# Designing a nanobody against a Coprococcus histidine kinase

The target, a histidine kinase from Coprococcus (possibly a single domain): MTCNITDLFYYFTEAICDLLKINLSVVAGFVYSKITEAQKDQKELVVQVASRDLKSRMPEYELIRIIGILIDNALESTAPFGTAYLYLDSRQNQIEIKTRNKGSVKTNEFRQNMFSPGYTTKTGDRHGHGYGLYNLKKLTDKYNGKIYLDTVNTDQGDYIQFDVIV

The starting nanobody, numbered sequentially along its chain: QVQLVESGGGLVQPGGSLRLSCAASGSILSFPKMGWYRQAPGEQRESVASMLTLGYTLYADSVKGRFTISRDNAKNTVALQMNSLKPEDTAVYYCHALSVRNGNIYHYWGQGTQVTVSS

Backbone model:
């Protein structure tokens, strides 16, 4: 059956139609929860799903850890009324998870240390902070995946893009 | 290929009301986010109101309770009802829409419509 936007008019949008493309039910529910969390913080998480057959050697309970780290990182760097982006695709038993948010990769020091345990450029309470990217690296390496970090220059400004293939 | 066309701006006295409308046309008629921004002379463009995915609305603190955003998905339009207008609301108001295609985020802006609140 096709996605019927009229039945979802007041509480669901075309973003819900994209969520219905996710064949991995735990991942779908987790992404939905992140959309609602973002909106409570006055932010928009825009999701695009490019495959109806998402496959990975990584089990769903680990996939949502990677996805969560990437989404949280993007939203933390997004101002209120701002927008972060999540893209999911799959080829040859690997999932591509891409996030994008406003900003730029600041320094070579950041690139060299970003995966170090406890590393953060933030001030304040650091308990629990600085381990997200470290855990991202560990989980990705466990499945021989790849992590790419780039600044994407557009006519709307610079975006930080993480691209993880597992 | 996407055009946003605003209407409804003008001159109004303090305490008055205006309704802005924005119609989207072109090959893309699905926008997860539509809304309104404004820019006063010498100021940065600021968000006023947005309609997000799932139907959530966001308002700048300065307009809460006075402005109401609504969306007509059948006509692919977004409107901003502005009540209890103040001189501080004087600005050019821009319609904004966001789309996502092939992993890329696209922003679309209207040409702007002037709102002037003055005696």
């Amino acid at each position: 059956m096709t996605c019927n936007i009229t039945d979802l008019f007041y509480y669901f949008t075309e973003a819900i139609c994209d969520l219905l493309k996710i064949n991995l039910s735990v991942v779908a529910g987790f992404v939905y929860s992140k959309i609602t969390e973002a909106q409570k913080d006055q932010k928009e998480l825009v999701v695009q799903v490019a495959s109806r057959d998402l496959k990975s050697r990584m089990p769903e309970y680990e996939l949502i850890r990677i996805i969560g780290i990437l989404i949280d990182n993007a939203l933390e760097s997004t101002a209120p009324f701002g927008t972060a982006y999540l893209y999911l695709d799959s080829r040859q038993n690997q999932i591509e998870i891409k996030t994008r948010n406003k900003g730029s990769v600041k320094t070579n020091e950041f690139r060299q240390n970003m995966f170090s345990p406890g590393y953060t450029t933030k001030t304040g309470d650091r308990h629990g902070h600085g381990y997200g990217l470290y855990n991202l690296k560990k989980l990705t390496d466990k499945y021989n995946g790849k992590i790419y970090l780039d600044t994407v220059n557009t006519d709307q400004g610079d975006y930080i893009q993480f691209d993880v293939i597992v | 290929q996407v055009q946003l066309v605003e209407s409804g701006g003008g001159l109004v006295q303090p305490g008055g009301s205006l309704r802005l409308s924005c119609a989207a046309s072109g090959s893309i008629l699905s926008f997860p986010k539509m809304g309104w921004y404004r820019q006063a002379p010498g100021e940065q463009r600021e968000s006023v109101a947005s309609m997000l995915t799932l139907g959530y609305t966001l308002y700048a603190d300065s307009v809460k309770g006075r402005f109401t955003i609504s969306r007509d998905n059948a006509k692919n339009t977004v409107a901003l009802q502005m009540n209890s207008l103040k001189p501080e609301d004087t600005a050019v108001y821009y319609c904004h829409a966001l789309s996502v295609r092939n992993g890329n985020i696209y922003h679309y802006w209207g040409q702007g419509t002037q709102v002037t609140v003055s005696s």

All structures and binding effects here are predictions from computer-modelled interfaces, not measurements.

## The binder's loops and the target's strands

In the first trial, what does V100R+H107Y do to CDR3?

Result: It is expected to reduce affinity. Binder Val100 rests against target Val46, Gln48 and Tyr85, and binder His107 against target Gln156. Both replacements are larger and may crowd the surface, but the variant cannot be placed reliably. The starting design remains the parent sequence.

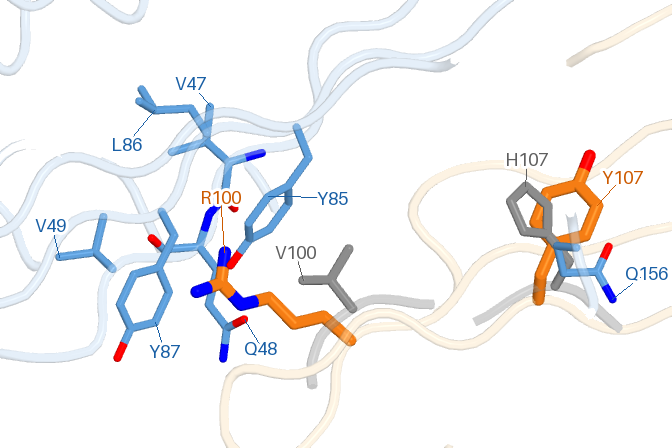
V100R+H107Y, laid onto the earlier pose near target Gln48, Tyr85 and Gln156, with old side chains gray, new ones orange and target residues blue. Dashes in these pictures mark polar contacts in a single prediction; the description keeps to bonds found in a majority of the models.

How does P32S+N102D fare?

Result: The pair is predicted to be beneficial and becomes the parent sequence. Binder Ser32 keeps proline's contact with target Val46, while Asp102 loses a backbone hydrogen bond to target Gln48. Binder Leu29 and Thr53 gain backbone bonds to target Glu14 and Thr13, respectively. Replacing proline may let CDR1 settle differently, though neither mutation is tested alone.

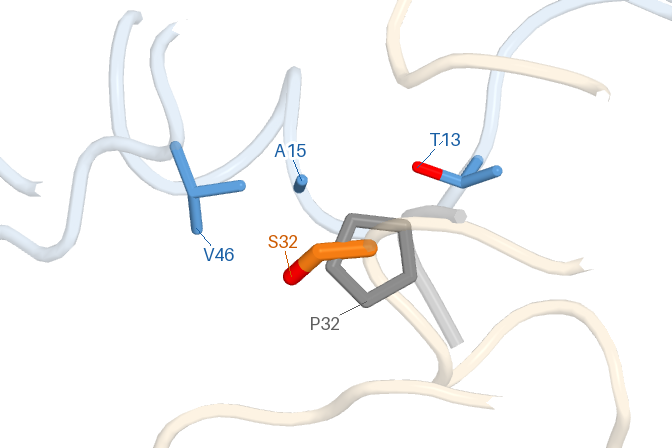
P32S with target Thr13, Ala15 and Val46.

What follows from Y56K+R101P?

Result: The change is predicted to be neutral and is not kept. Binder Lys56 lies against target Gln39 as the tyrosine does, and binder position 101 only grazes target Gln48 either way. Bonds gained by binder Thr53 to target Gln39 may offset those lost to target Thr13 and Glu14.

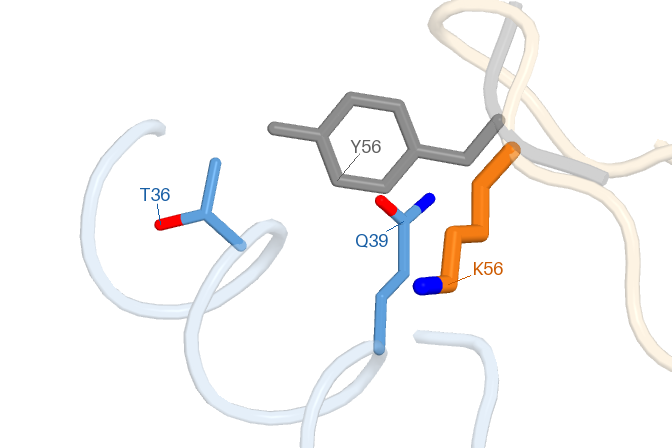
Y56K with target Thr36 and Gln39.

What about G55D+I105P?

Result: Affinity is expected to fall sharply. In the parent sequence, Gly55 skims target Tyr11 and Phe12, and Ile105 meets target Tyr85. Aspartate could put a charge beside aromatic rings, and proline restricts the backbone, but with no dependable model of the variant the cause stays open.

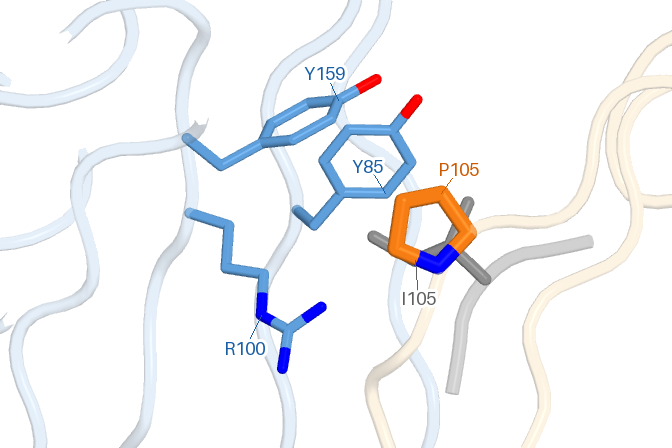
I105P with target Tyr85, Arg100 and Tyr159.

## CDR2 and the target's helices

How does the interface respond to T53I+G103Q?

Result: This pair is expected to enhance affinity greatly and is carried forward. Binder Thr53 touches target Ala15 and hydrogen-bonds to Thr13 and Glu44, whereas Ile53 nestles among target Phe12, Ala15, Ile16 and Leu19, a nonpolar patch suited to a hydrocarbon side chain. Binder Gln103 keeps glycine's backbone bond to target Gln48, adds bonds to target Arg100 and Lys98, and lies against target Tyr87. The nanobody also shifts, bringing its Ala24 to target Tyr11. Either mutation, or both, could account for the gain.

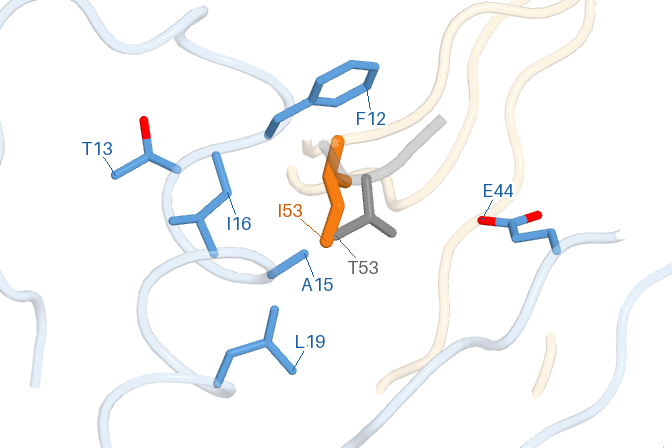
T53I with target Phe12, Ala15, Ile16, Leu19 and Glu44.

What happens with Y56Q+L98K?

Result: It is predicted to be strongly deleterious. Binder Tyr56 now hydrogen-bonds to target Thr36 and covers Gln39, while binder Leu98 sits loosely by target Val46, Thr83 and Tyr85. Losing the ring or partly burying a charge could be costly, though the variant's position is too uncertain to tell.

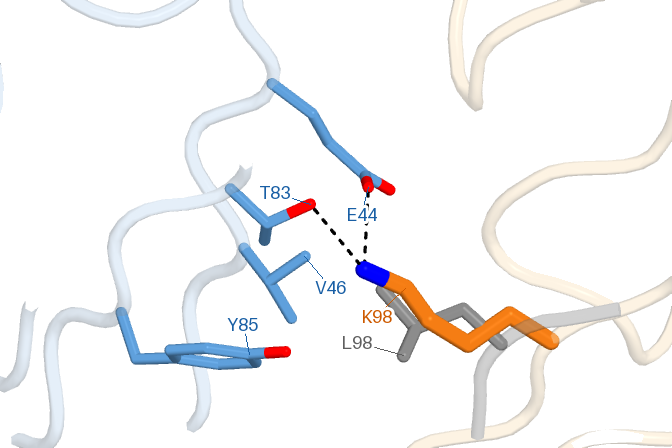
L98K with target Glu44, Val46, Thr83 and Tyr85.

And L52Q+Y56L?

Result: A large reduction in affinity is expected. Binder Leu52 leans on target Glu44, which Gln52 merely brushes. Binder Leu56 still meets target Gln39 but has no hydroxyl to bond with Thr36. The nanobody moves and loses its Ala24 and Leu29 contacts with target Tyr11 and Tyr10; new hydrogen bonds to target Glu44 and Gln42 apparently do not compensate.

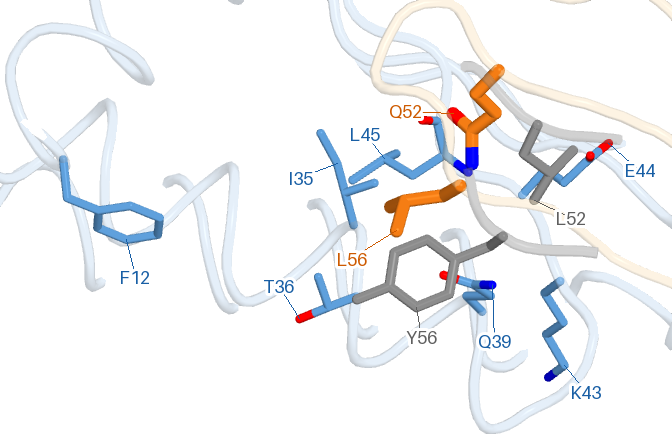
L52Q+Y56L with target Thr36, Gln39 and Glu44.

Where does I53L+L98A lead?

Result: The mutations are predicted to be highly deleterious, and no trustworthy complex emerges. Leucine branches farther from the backbone than isoleucine and may fit target Phe12, Ala15, Ile16 and Leu19 differently. Alanine at binder position 98 could also leave a gap beside the target's strands.

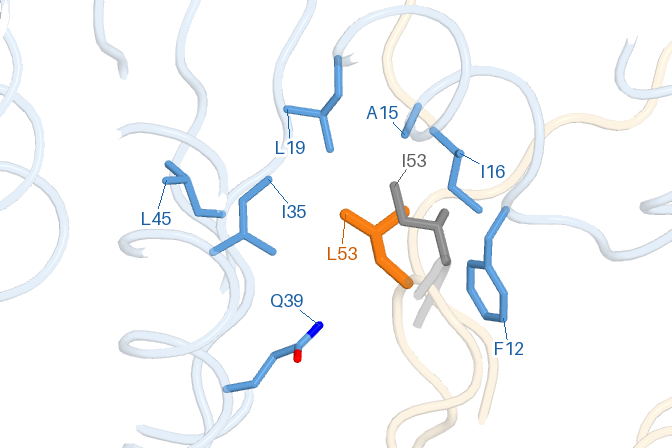
I53L with target Phe12, Ala15, Ile16 and Leu19.

What is the effect of S30T+I53V?

Result: It is expected to reduce affinity substantially. Binder Thr30 still touches target Glu14 but lacks serine's hydrogen bond to it. Binder Val53, one carbon shorter than isoleucine, keeps target Ala15 and loses Phe12, Ile16 and Leu19. Even conservative mutations can evidently remove useful contacts, though their separate costs are unknown.

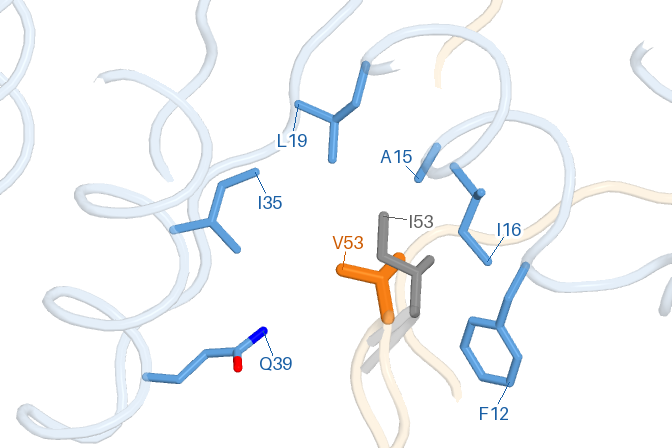
I53V with target Phe12, Ala15, Ile16 and Leu19.

How does Y56R+D102Y compare with the parent sequence?

Result: Predicted affinity drops steeply. Binder Arg56 gives up target Thr36, bonds to the backbone of Gln39 and lies against Lys40, where like charges may repel. Binder Tyr102, like the aspartate, hardly reaches target Gln48. Binder Ala24 again parts from target Tyr11.

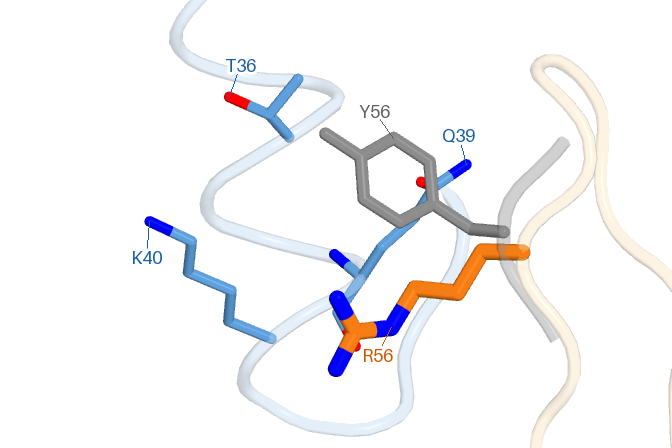
Y56R with target Thr36, Gln39 and Lys40.

## Across the three CDRs

What does K33N+H107N bring?

Result: It is predicted to be severely deleterious. Binder Lys33 forms a salt bridge with target Glu44, which a short, neutral asparagine cannot make, and binder His107 rests on target Gln156. The lost charge pair is a plausible cause, but the variant has no reliable placement to confirm it.

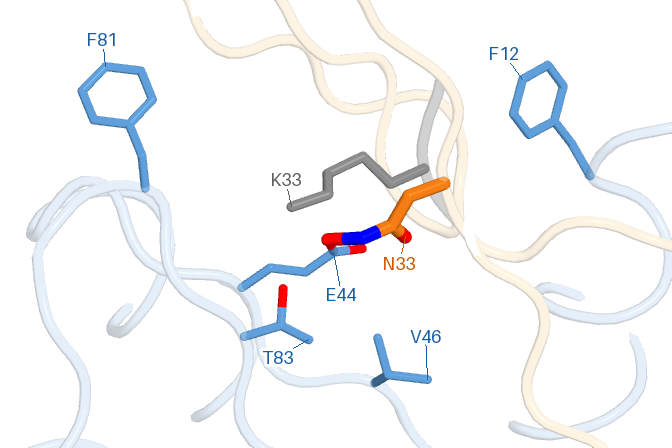
K33N with target Glu44, Val46, Phe81 and Thr83.

How does M51W+Y56H turn out?

Result: Affinity is expected to decline greatly, with no convincing binding mode. Binder Met51 fits against target Phe12, where a rigid tryptophan may lack room. Histidine at binder position 56 is aromatic but may be too short to reproduce tyrosine's bond to target Thr36.

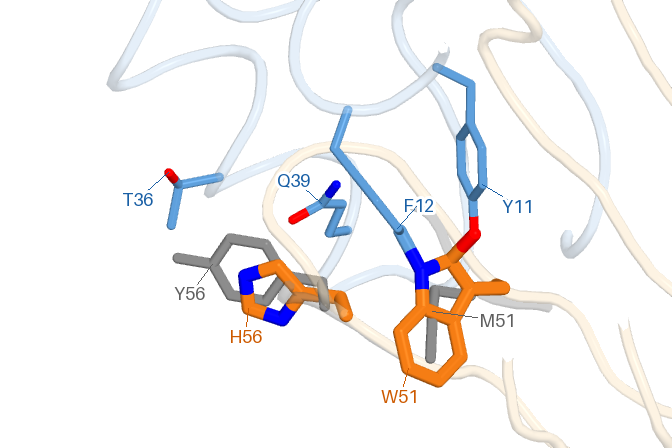
M51W+Y56H with target Tyr11, Phe12, Thr36 and Gln39.

What comes of F31L+L54D?

Result: This trial is predicted to be strongly deleterious. Binder Phe31 clusters with target Tyr11 and Phe12 and shares a backbone bond with Tyr11, while binder Leu54 touches target Leu19. The variant's geometry is unresolved, but removing a ring and placing a charge on a nonpolar patch could both hurt.

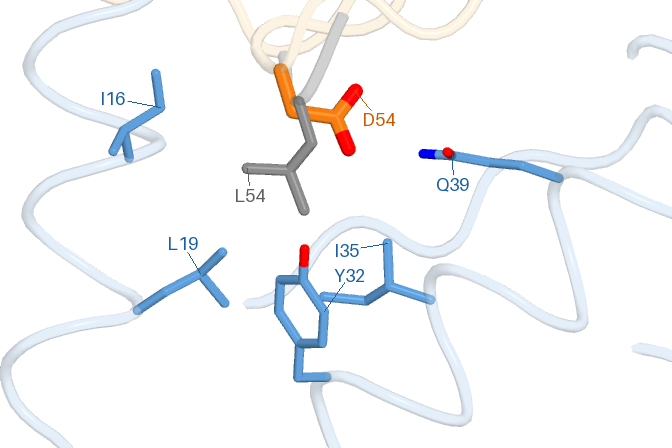
L54D, laid onto the earlier pose, with target Ile16, Leu19 and Tyr32.

What does L54F+I105P do?

Result: It is expected to enhance affinity and becomes the parent sequence. Binder Phe54 extends leucine's contact with target Leu19 to Ile16 and Tyr32, plausibly covering more nonpolar surface. Binder Pro105 keeps isoleucine's contacts with target Tyr85 and Tyr159 and adds Gln156. Since I105P also appears in the unfavorable trial with G55D, its effect there may reflect that partner mutation or the different background.

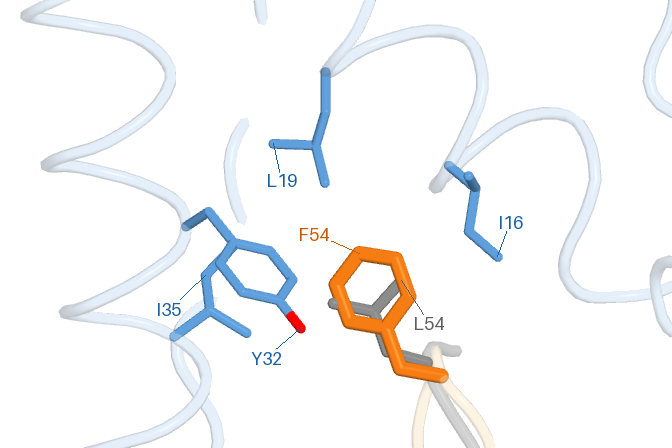
L54F with target Ile16, Leu19, Tyr32 and Ile35.

What is the outcome of L52P+R101Y?

Result: A major loss of affinity is predicted, and the complex cannot be modelled with confidence. Binder Leu52 lies against target Gln39 and Glu44, and proline could distort CDR2 just before Ile53 and Phe54. Binder Arg101 scarcely meets target Gln48 and is replaced in an earlier neutral trial, making position 52 the likelier cause.

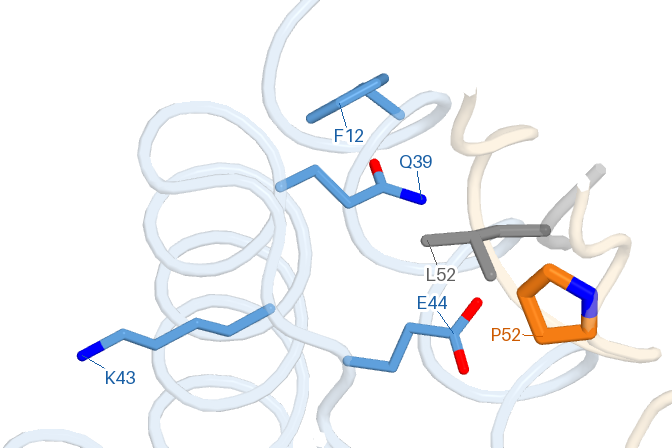
L52P with target Phe12, Gln39, Lys43 and Glu44.

How does F54L+Q103G fare?

Result: It is expected to reduce affinity sharply, leaving no reliable placement. Both mutations restore starting residues, removing the binder ring that spans target Ile16, Leu19 and Tyr32 and the side chain that reaches target Tyr87 and Lys98. Leu54 works well in an earlier parent sequence alongside Gln103, which suggests, without proving, that losing the glutamine matters.

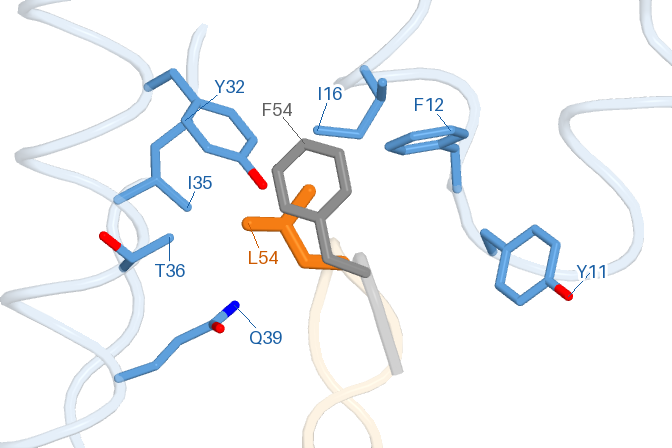
F54L with target Ile16, Tyr32 and Ile35.

## The whole interface

The best design carries P32S+N102D+T53I+G103Q+L54F+I105P. It has a confidently modelled interface and is predicted to bind far more strongly than the starting nanobody.

Its sequence: QVQLVESGGGLVQPGGSLRLSCAASGSILSFSKMGWYRQAPGEQRESVASMLIFGYTLYADSVKGRFTISRDNAKNTVALQMNSLKPEDTAVYYCHALSVRDQNPYHYWGQGTQVTVSS

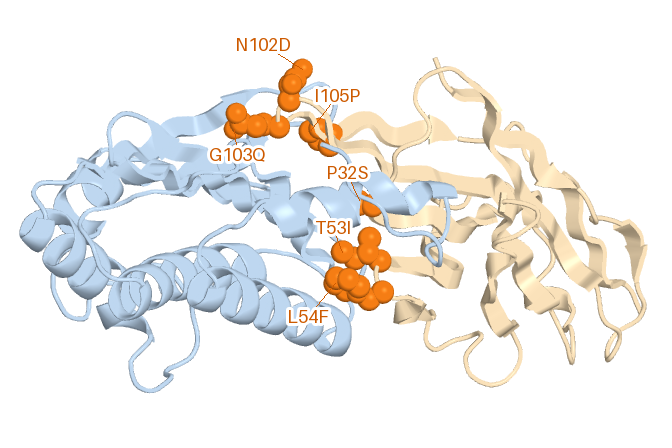
The final complex, with the target pale blue, the binder pale orange and side chains that differ from the start as orange spheres.

What does this target want from a binder? Because mutations come in pairs, preferences at single positions are inferences. On the helices, the predictions favor well-fitted nonpolar side chains: binder Ile53 against target Phe12 and Ile16, Phe54 across target Ile16, Leu19 and Tyr32, and Phe31 and Met51 by target Phe12. Around these, they favor binder Ser30 bonding to target Glu14, Lys33 pairing with target Glu44, and Leu52 and Tyr56 against target Gln39.

On the strands, they favor a long, polar side chain at binder position 103, where glutamine reaches target Tyr87 and Lys98 while its backbone bonds to target Gln48 and Arg100. Modestly sized nonpolar residues suit the neighboring surface, with binder Leu98 at target Thr83 and Val100 and Pro105 at target Tyr85. Binder His107 meets target Gln156 beside them.

The predictions argue against a negative charge near the nonpolar patch, leucine or valine at binder position 53, more bulk at 51 or 100, and losing the positive charge at 33. They also disfavor replacing binder Leu52 or, once Ile53 and Gln103 are present, Tyr56.